The surface to be covered is one face of a small beta barrel, the cold shock-like protein CspA. Its strands expose a tryptophan, several phenylalanines and a histidine, and the surrounding loops carry lysines and glutamates. Cold shock proteins use this aromatic face to hold single-stranded nucleic acids.

The target sequence is: MASGIVKWFNDAKGFGFIKPDDGEEELFAHFSAIQMSGFKTLKEGQRVVFEIVQGPKGKQATNIQDANQ

We start from a helical minibinder of 77 residues: DEEDDELVEIFNKFANTSNFKKYSDVEAIEYIIDILLTIGESEESSYRIAKRVKKENGLDVSDDEVLDLVKKIFKNQ

The two are predicted to dock like this:
């Protein structure tokens, strides 16, 4: 379980990037990886917790949740 | 296109991270095309965006190689 800050998220396209607290790499975050009821979106500056997985071409954030829930 | 400009800017910022240091230029373009497919961009739009990103970041991938990668990835859909 890692934590970080949403760097940027585009609601219309359903993706963005997360800056992990301990990592150097920004992580791709797709709305399908967001673990929330209702609208699956993130906001710039939102603190989140997530899992880092090795995707086919790089690291991605999965099981993304708001850190305050 | 303003939408294309936004996506290209995002991928240009992403290319400045350490993610692309670990992969060849071709692999970086494949990653970008995979993302474009995942977010619902069309094959035509993905080709247009990927060409701009490779050009603006100086990636050693020809326009023809970008086209082949887009066709491959969207065909495997």
């Amino acid at each position: 379980m890692a934590s970080g800050i949403v760097k940027w998220f585009n609601d219309a396209k359903g993706f963005g990037f997360i800056k992990p607290d301990d990592g150097e790499e920004e992580l791709f975050a797709h709305f399908s990886a967001i673990q929330m009821s209702g609208f699956k979106t993130l906001k710039e500056g939102q603190r989140v917790v997530f899992e880092i997985v090795q995707g086919p071409k790089g690291k991605q954030a999965t099981n993304i949740q708001d850190a305050n829930q | 296109d303003e939408e294309d400009d936004e996506l290209v800017e995002i991928f240009n910022k992403f290319a400045n991270t350490s993610n692309f240091k670990k992969y060849s230029d071709v692999e970086a373009i494949e990653y970008i095309i995979d993302i474009l497919l995942t977010i619902g961009e069309s094959e035509e739009s993905s080709y247009r965006i990927a060409k701009r990103v490779k050009k603006e970041n100086g990636l050693d991938v020809s326009d023809d190689e970008v086209l082949d990668l887009v066709k491959k990835i969207f065909k495997n859909q």

All structures and effects here come from computational prediction, and none has been confirmed by experiment. Each mutant is built on, and compared with, the best design so far, called the working design. At the outset this is the starting binder, which cannot be placed on the target with confidence.

We begin with Phe14Tyr/Glu41Ile, which adds a hydroxyl in helix 1 and removes a charge from a loop. Neither original residue has an identifiable partner. The mutant is predicted to bind worse. Its placement is also uncertain, so contacts offer no explanation.

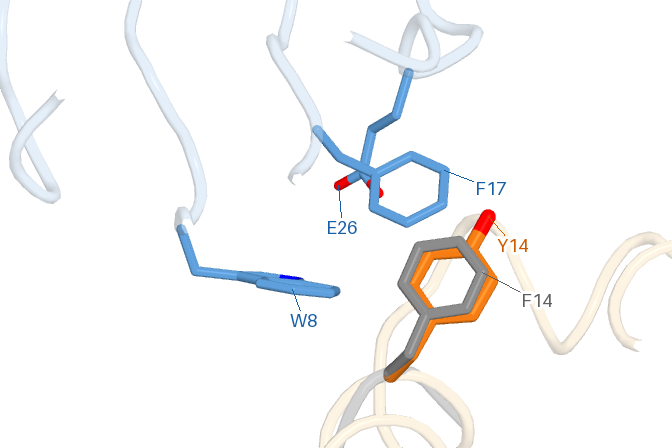
Phe14Tyr near target Trp8, Phe17 and Glu26, with the old binder laid onto the new pose, the old side chain in gray, the new one in orange and target residues in blue. In every panel, a dashed line is a polar contact in that particular model; the text follows the consensus of the predictions, so the two can differ.

Lys22Ile/Glu30Phe trades charged residues in helices 2 and 3, both without assigned contacts, for hydrophobic ones. The pair is predicted to diminish binding. No reliable pose emerges, so we keep the starting sequence.

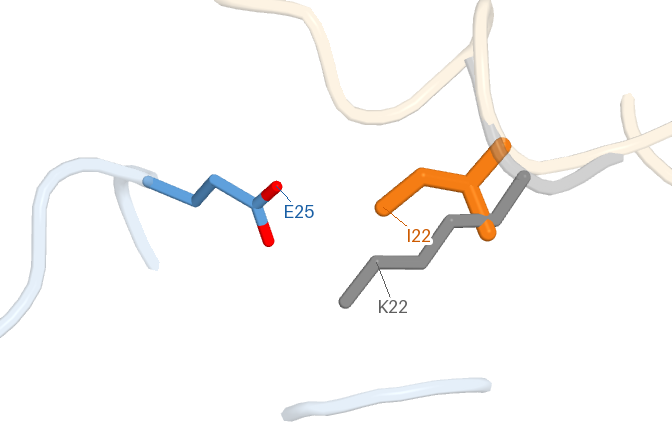
Lys22Ile, shown with target Glu25.

Ser18Asn/Asn19Glu/Tyr31Lys/Thr38Leu alters the same helices at other positions whose partners are unknown. This mutant is predicted to bind worse, and its position on the target is too uncertain to suggest why.

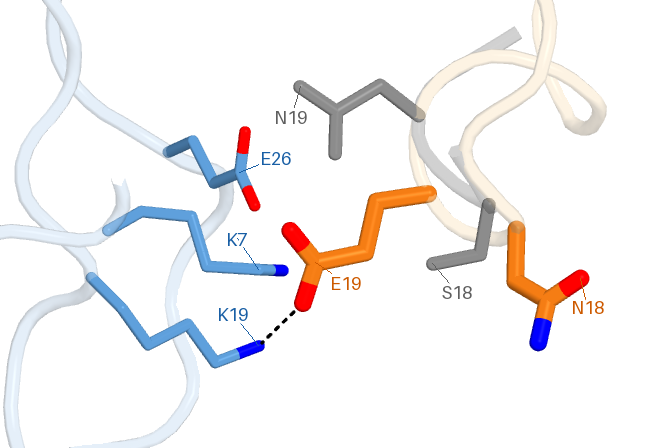
Asn19Glu and Ser18Asn near target Lys7, Lys19 and Glu26, with the old binder superimposed on the new pose.

Glu3Arg/Ser18Asp/Lys22Glu/Tyr31Phe changes charges in helices 1 and 2 and removes a hydroxyl in helix 3, again with no established contacts to consult. Binding is predicted to diminish. The docking remains unresolved, as does the cause.

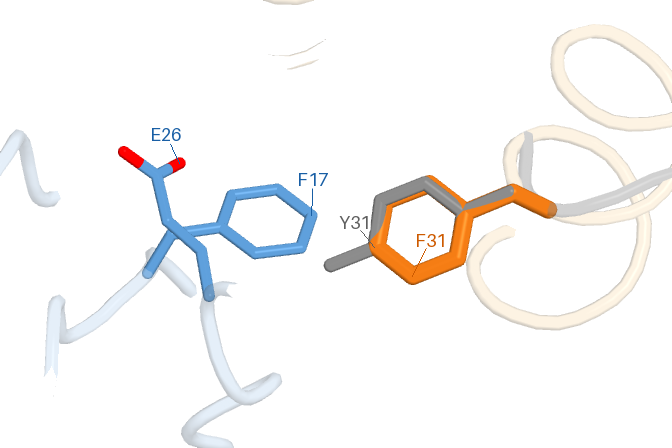
Tyr31Phe near target Phe17 and Glu26, with the old binder superimposed on the new pose.

Glu6His/Ile39Ala removes an acid from helix 1 and shortens a hydrophobic side chain in helix 3, neither with a known partner. The mutant is predicted to bind worse and gives no dependable complex to interpret. The starting sequence remains the working design.

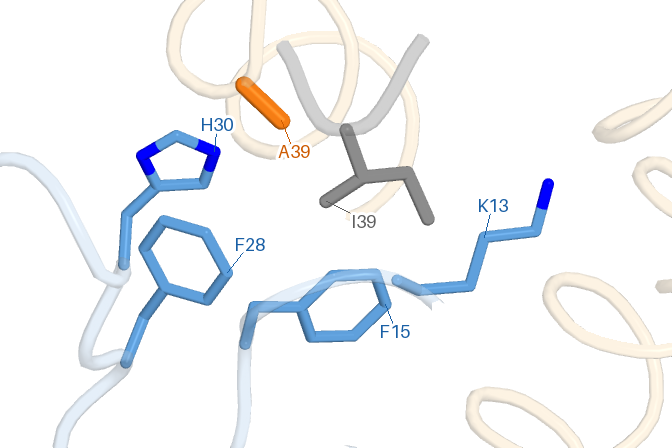
Ile39Ala, shown with target Lys13, Phe15, Phe28 and His30.

Ile10Asp/Phe14Leu replaces two hydrophobic residues a turn apart on helix 1, whose contacts are likewise undefined. This mutant is predicted to bind far better and becomes the working design. We now have a credible pose: binder Asp10 rests against target Trp8 and Asn10 and hydrogen bonds to that asparagine, while binder Leu14 lies on target Phe17. The hydrogen bond may fix the register of the helix, and leucine may fit the aromatic surface more easily than a rigid ring. Because the replacements arrive together, we cannot divide the credit.

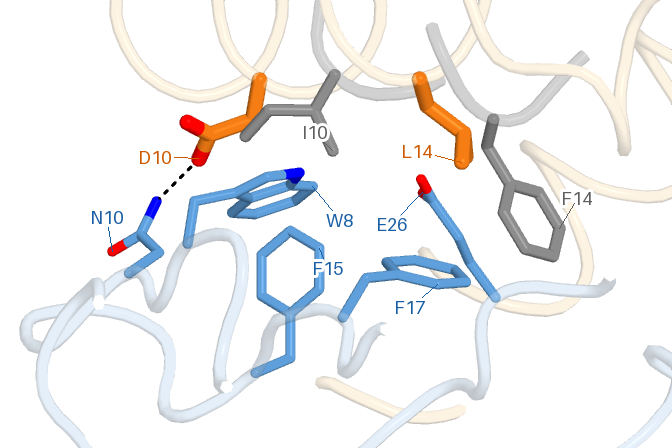
Ile10Asp and Phe14Leu, shown with target Trp8, Asn10, Phe15, Phe17 and Glu26.

Asp1Ser/Tyr23Arg changes the N-terminus and a loop residue, neither in lasting contact with the target. The pair is predicted to boost binding and is carried forward. Binder Arg23 donates a hydrogen bond to the backbone of target Lys57, although binder Thr17 and Asn19 lose their packing against target Glu26. The long reach of arginine plausibly helps, but a contribution from Ser1 cannot be excluded.

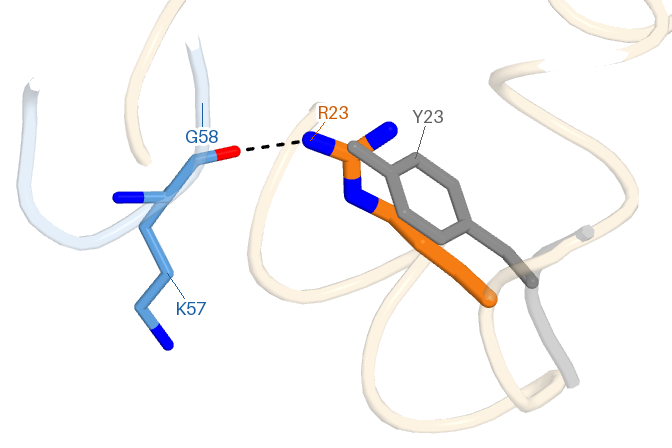
Tyr23Arg, shown with target Lys57 and Gly58.

Consider Glu6Tyr/Glu41Arg. Binder Glu6, in helix 1, only grazes target Asn10 and Ala12, whereas the loop residue Glu41 forms a salt bridge with target Lys13. The mutant is predicted to bind far worse and is set aside. Its pose is no longer well defined. A likely cause is the charge reversal, which would put an arginine beside a lysine, though the tyrosine may share the blame.

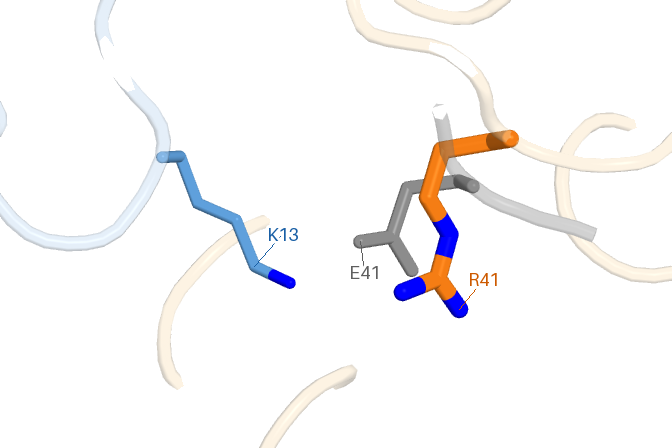
Glu41Arg, shown with target Lys13.

Asp34Gln/Ile35Tyr acts on helix 3, where binder Asp34 leans on target Lys57 and Ile35 sits among target Phe15, Phe17 and Phe28. These replacements are predicted to diminish binding and are dropped. Gln34 still touches the lysine. Tyr35 keeps Phe17 and Phe28, reaches Lys57 and hydrogen bonds to its backbone, but gives up Phe15. Binder Arg23 also gains a salt bridge to target Glu25. The new polar contacts perhaps fail to repay the loss of a snug aliphatic fit, or of the negative charge beside the lysine.

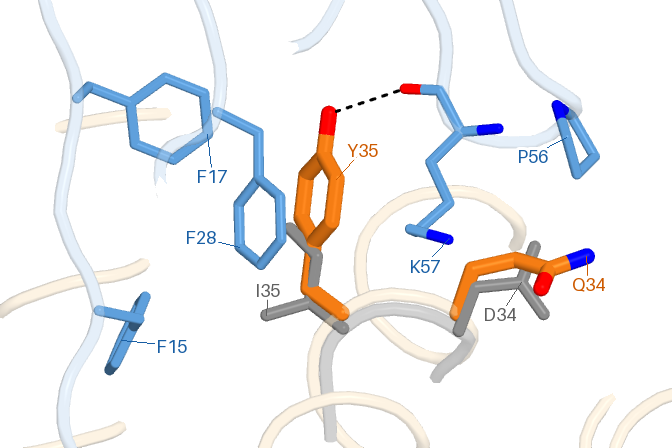
Ile35Tyr and Asp34Gln, shown with target Phe15, Phe17, Phe28, Pro56 and Lys57.

Next comes Asp10Leu/Phe11Trp/Lys13Phe/Arg23Asn. In helix 1, binder Asp10 engages target Trp8 and Asn10, Phe11 lies against target Phe15, and the binder's own Lys13 brushes target Trp8. Binder Arg23 holds the backbone of target Lys57. The mutant is predicted to bind far worse and can no longer be placed reliably, so we discard it. Leucine cannot make the aspartate's hydrogen bond, asparagine lacks the reach of arginine, and the added rings may crowd the interface. Any of these could be responsible.

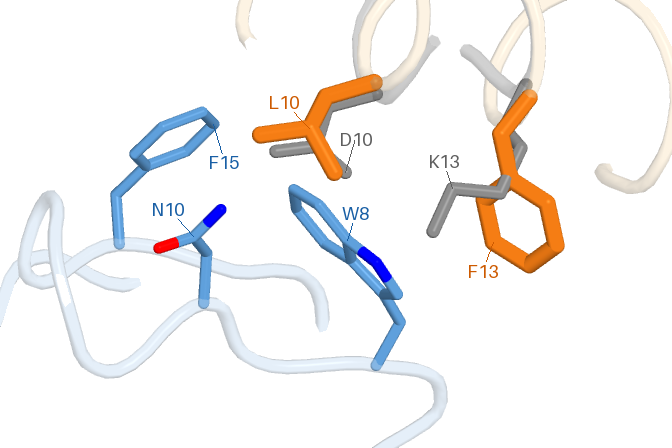
Binder Asp10Leu and Lys13Phe, shown with target Trp8, Asn10 and Phe15.

In Glu2Pro/Ser18Thr/Asn19Ser/Ala28Ser, only Asn19 of helix 2 starts with a consistent partner, target Glu25. The combination is predicted to diminish binding and is not kept. Ser19 stays on Glu25 and hydrogen bonds to target Glu26, which binder Thr17 touches again, but binder Glu3 loses its salt bridge to target Lys13. Proline may reshape the start of helix 1 and so displace the neighbouring acid.

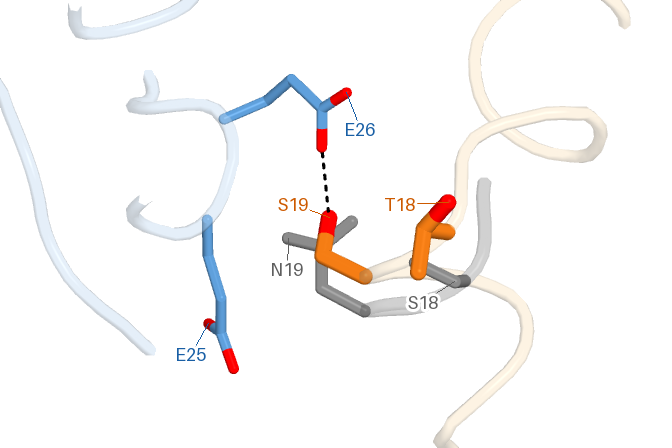
Asn19Ser and Ser18Thr, shown with target Glu25 and Glu26.

Tyr31Asn/Thr38Val returns to helix 3. Binder Tyr31 lies along target Lys57, and Thr38 meets target Phe28 and His30. This mutant is predicted to bind far worse, leaving the working design unchanged. Val38 retains the threonine's partners, Asn31 exchanges packing for a hydrogen bond to the Lys57 backbone, and binder Lys22 gains a salt bridge to target Glu24. The missing ring is the likelier problem, since a small amide covers little of a lysine's hydrocarbon stem.

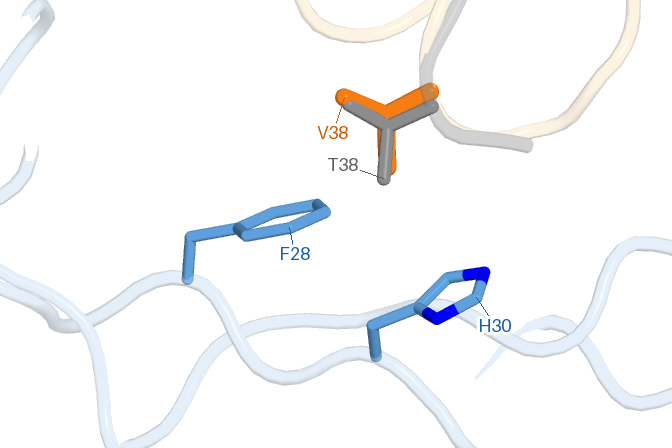
Thr38Val, shown with target Phe28 and His30.

Now take Glu3Arg/Leu7Val/Phe11Tyr/Glu30Pro. On helix 1, binder Glu3 pairs with target Lys13, Leu7 touches that lysine and target Phe15, and Phe11 shares Phe15. Binder Glu30 has no regular partner. The set is predicted to diminish binding greatly and is rejected. With the pose now uncertain, we can only suggest causes: charge repulsion, poorer packing around Phe15, or a proline distorting helix 3.

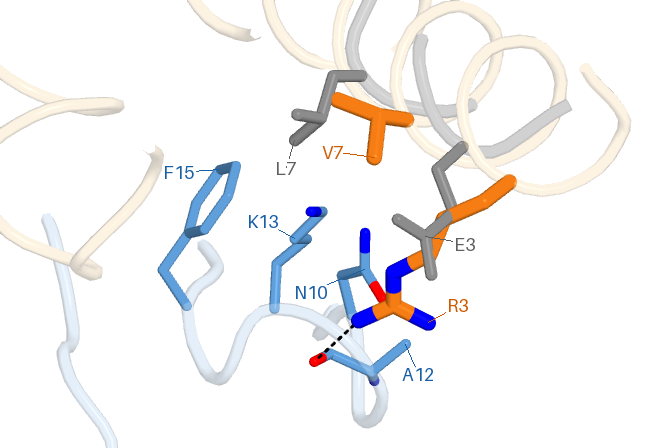
Leu7Val and Glu3Arg, shown with target Asn10, Ala12, Lys13 and Phe15.

Asn19Ser/Thr38Val combines replacements we have met separately. Binder Asn19 touches target Glu25, and Thr38 touches target Phe28 and His30. The mutant is predicted to bind about as well as the working design, which stays in place. The new side chains keep the same partners, and binder Thr17 picks up target Glu26. Valine closely matches threonine in shape, and its apparent tolerance here strengthens our suspicion of Tyr31Asn in the earlier pair.

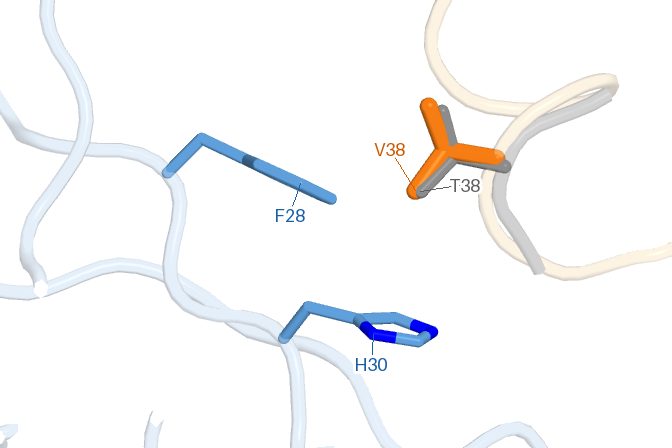
Thr38Val beside target Phe28 and His30.

Asp10Phe/Lys13Trp puts aromatic rings on helix 1. Binder Asp10 contacts target Trp8 and hydrogen bonds to target Asn10, while binder Lys13 just reaches the tryptophan. The mutant is predicted to bind far worse and is abandoned. It has no trustworthy docking geometry. As with Asp10Leu, losing the small hydrogen bond acceptor may be decisive, but both mutants also place a ring at binder position 13.

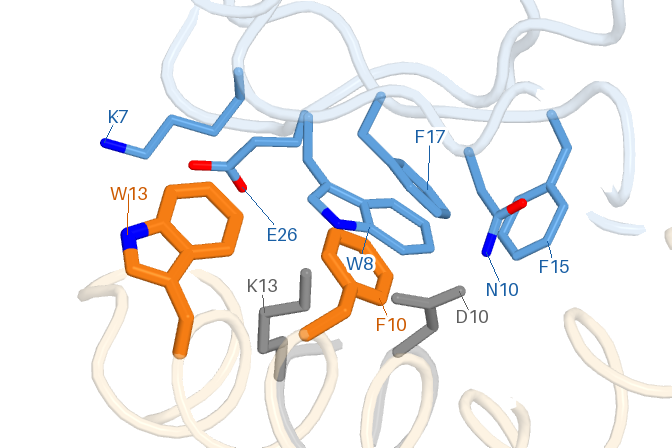
Binder Asp10Phe and Lys13Trp, shown with target residues including Trp8, Asn10, Phe15 and Phe17.

In Ser18Lys/Asn19Ser/Thr38Val/Asp68Glu, binder Asn19 again starts on target Glu25, and Thr38 on target Phe28 and His30. Ser18 in helix 2 and Asp68 in helix 5 make no persistent contact. The combination is predicted to boost binding, and we adopt it. Ser19 and Val38 keep the old partners, while binder Thr17 meets target Glu26, binder Lys22 forms a salt bridge with target Glu24, and binder Glu30 settles against target Lys57. Since Asn19Ser/Thr38Val alone is about neutral, the gain appears to need Lys18, Glu68 or both. Neither steadily touches the target, so the effect is presumably indirect, perhaps through extra positive charge near the target's acidic loop.

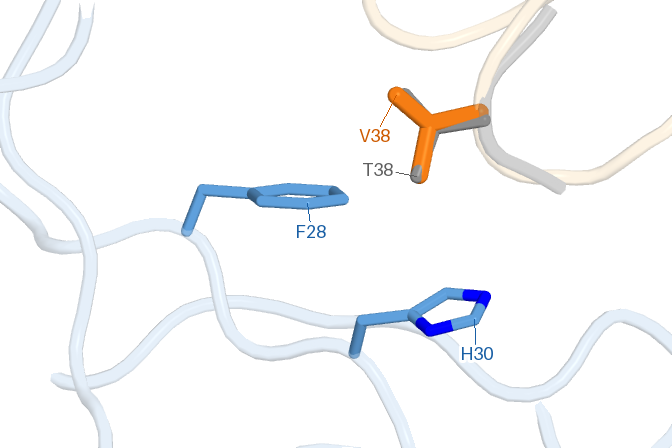
Thr38Val, drawn with target Phe28 and His30.

Leu14Val/Ser19His/Val38Ile/Glu41Trp ranges across the interface. Binder Leu14 rests on target Phe17, Ser19 on target Glu25, and Val38 on target Phe28 and His30, while Glu41 pairs with target Lys13. The mutant is predicted to bind far worse and goes no further. Val14, His19 and Ile38 preserve their partners, with Val14 adding target Trp8, but Trp41 only skims the lysine. Binder Glu30 and Tyr31 also come away from target Lys57. The lost salt bridge is a reasonable suspect, and the altered side chain shapes may also shift helix 3.

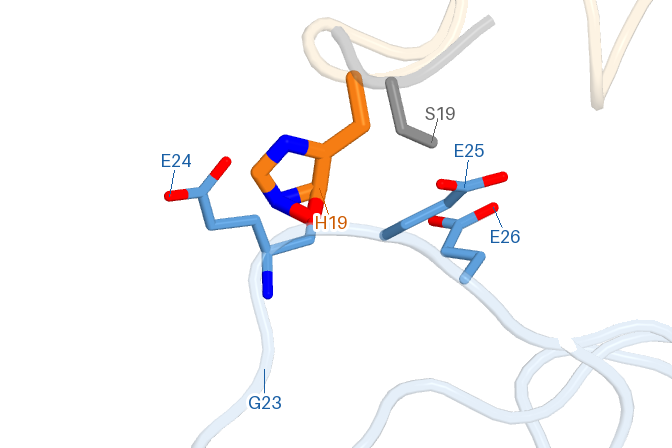
Ser19His, shown with target Gly23, Glu24, Glu25 and Glu26.

Asn16Ala/Glu30Asp changes a helix 1 residue with no stable target contact and shortens the helix 3 acid that lies against target Lys57. This mutant is predicted to bind better and is retained. Asp30 keeps the packing and adds a salt bridge to Lys57, while binder Tyr31 gains target Gly58 and leaves target Phe17. The shorter acid may position its charge more suitably, and alanine may stabilize helix 1, but this pair does not separate those effects.

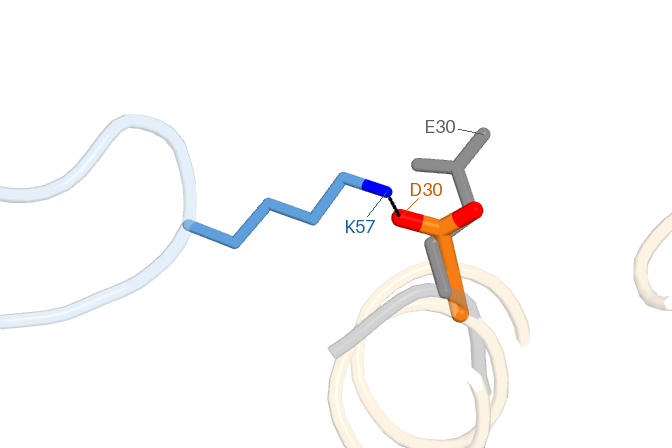
Glu30Asp, shown with target Lys57.

That mutant is the best design overall, with a confidently modelled interface, and it is predicted to bind far better than the start. It carries Asp1Ser/Ile10Asp/Phe14Leu/Asn16Ala/Ser18Lys/Asn19Ser/Tyr23Arg/Glu30Asp/Thr38Val/Asp68Glu.

Its sequence is: SEEDDELVEDFNKLAATKSFKKRSDVEAIDYIIDILLVIGESEESSYRIAKRVKKENGLDVSDDEVLELVKKIFKNQ

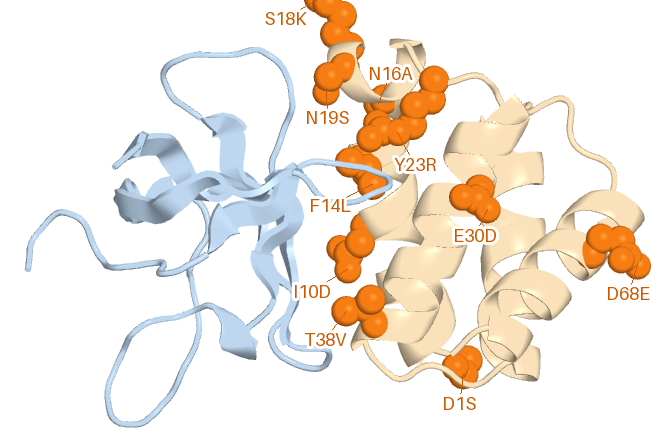
The final complex, with the target in pale blue, the binder in pale orange and side chains that differ from the start as orange spheres.

What does CspA want from a binder? The predictions favor two helices laying well-fitted hydrophobic side chains across its aromatic face. Binder Leu7, Phe11 and Ile39 cover target Phe15, Leu14 covers target Phe17, Val38 covers target Phe28, and Ile35 sits among these rings. Beside target Trp8 and Asn10, they favor a small hydrogen bond acceptor, binder Asp10, in company with Leu14.

Around the rim, the predictions favor complementary charge. Binder Glu3 and Glu41 pair with target Lys13, and binder Asp30 and Asp34 pair with target Lys57, which the ring of binder Tyr31 also covers. Binder Arg23 links the backbone of that lysine to target Glu25, while binder Thr17 and Ser19 lie along the same acidic loop.

The changes to avoid, judging from mutants that each carry several replacements, are removing the acids that face the target's lysines, making binder position 10 hydrophobic, losing the ring at position 31, and forcing larger aromatics into positions 11, 13 or 35. An aromatic target does not necessarily call for more aromatic partners, and a new hydrogen bond need not improve predicted binding when packing or a salt bridge is lost in exchange.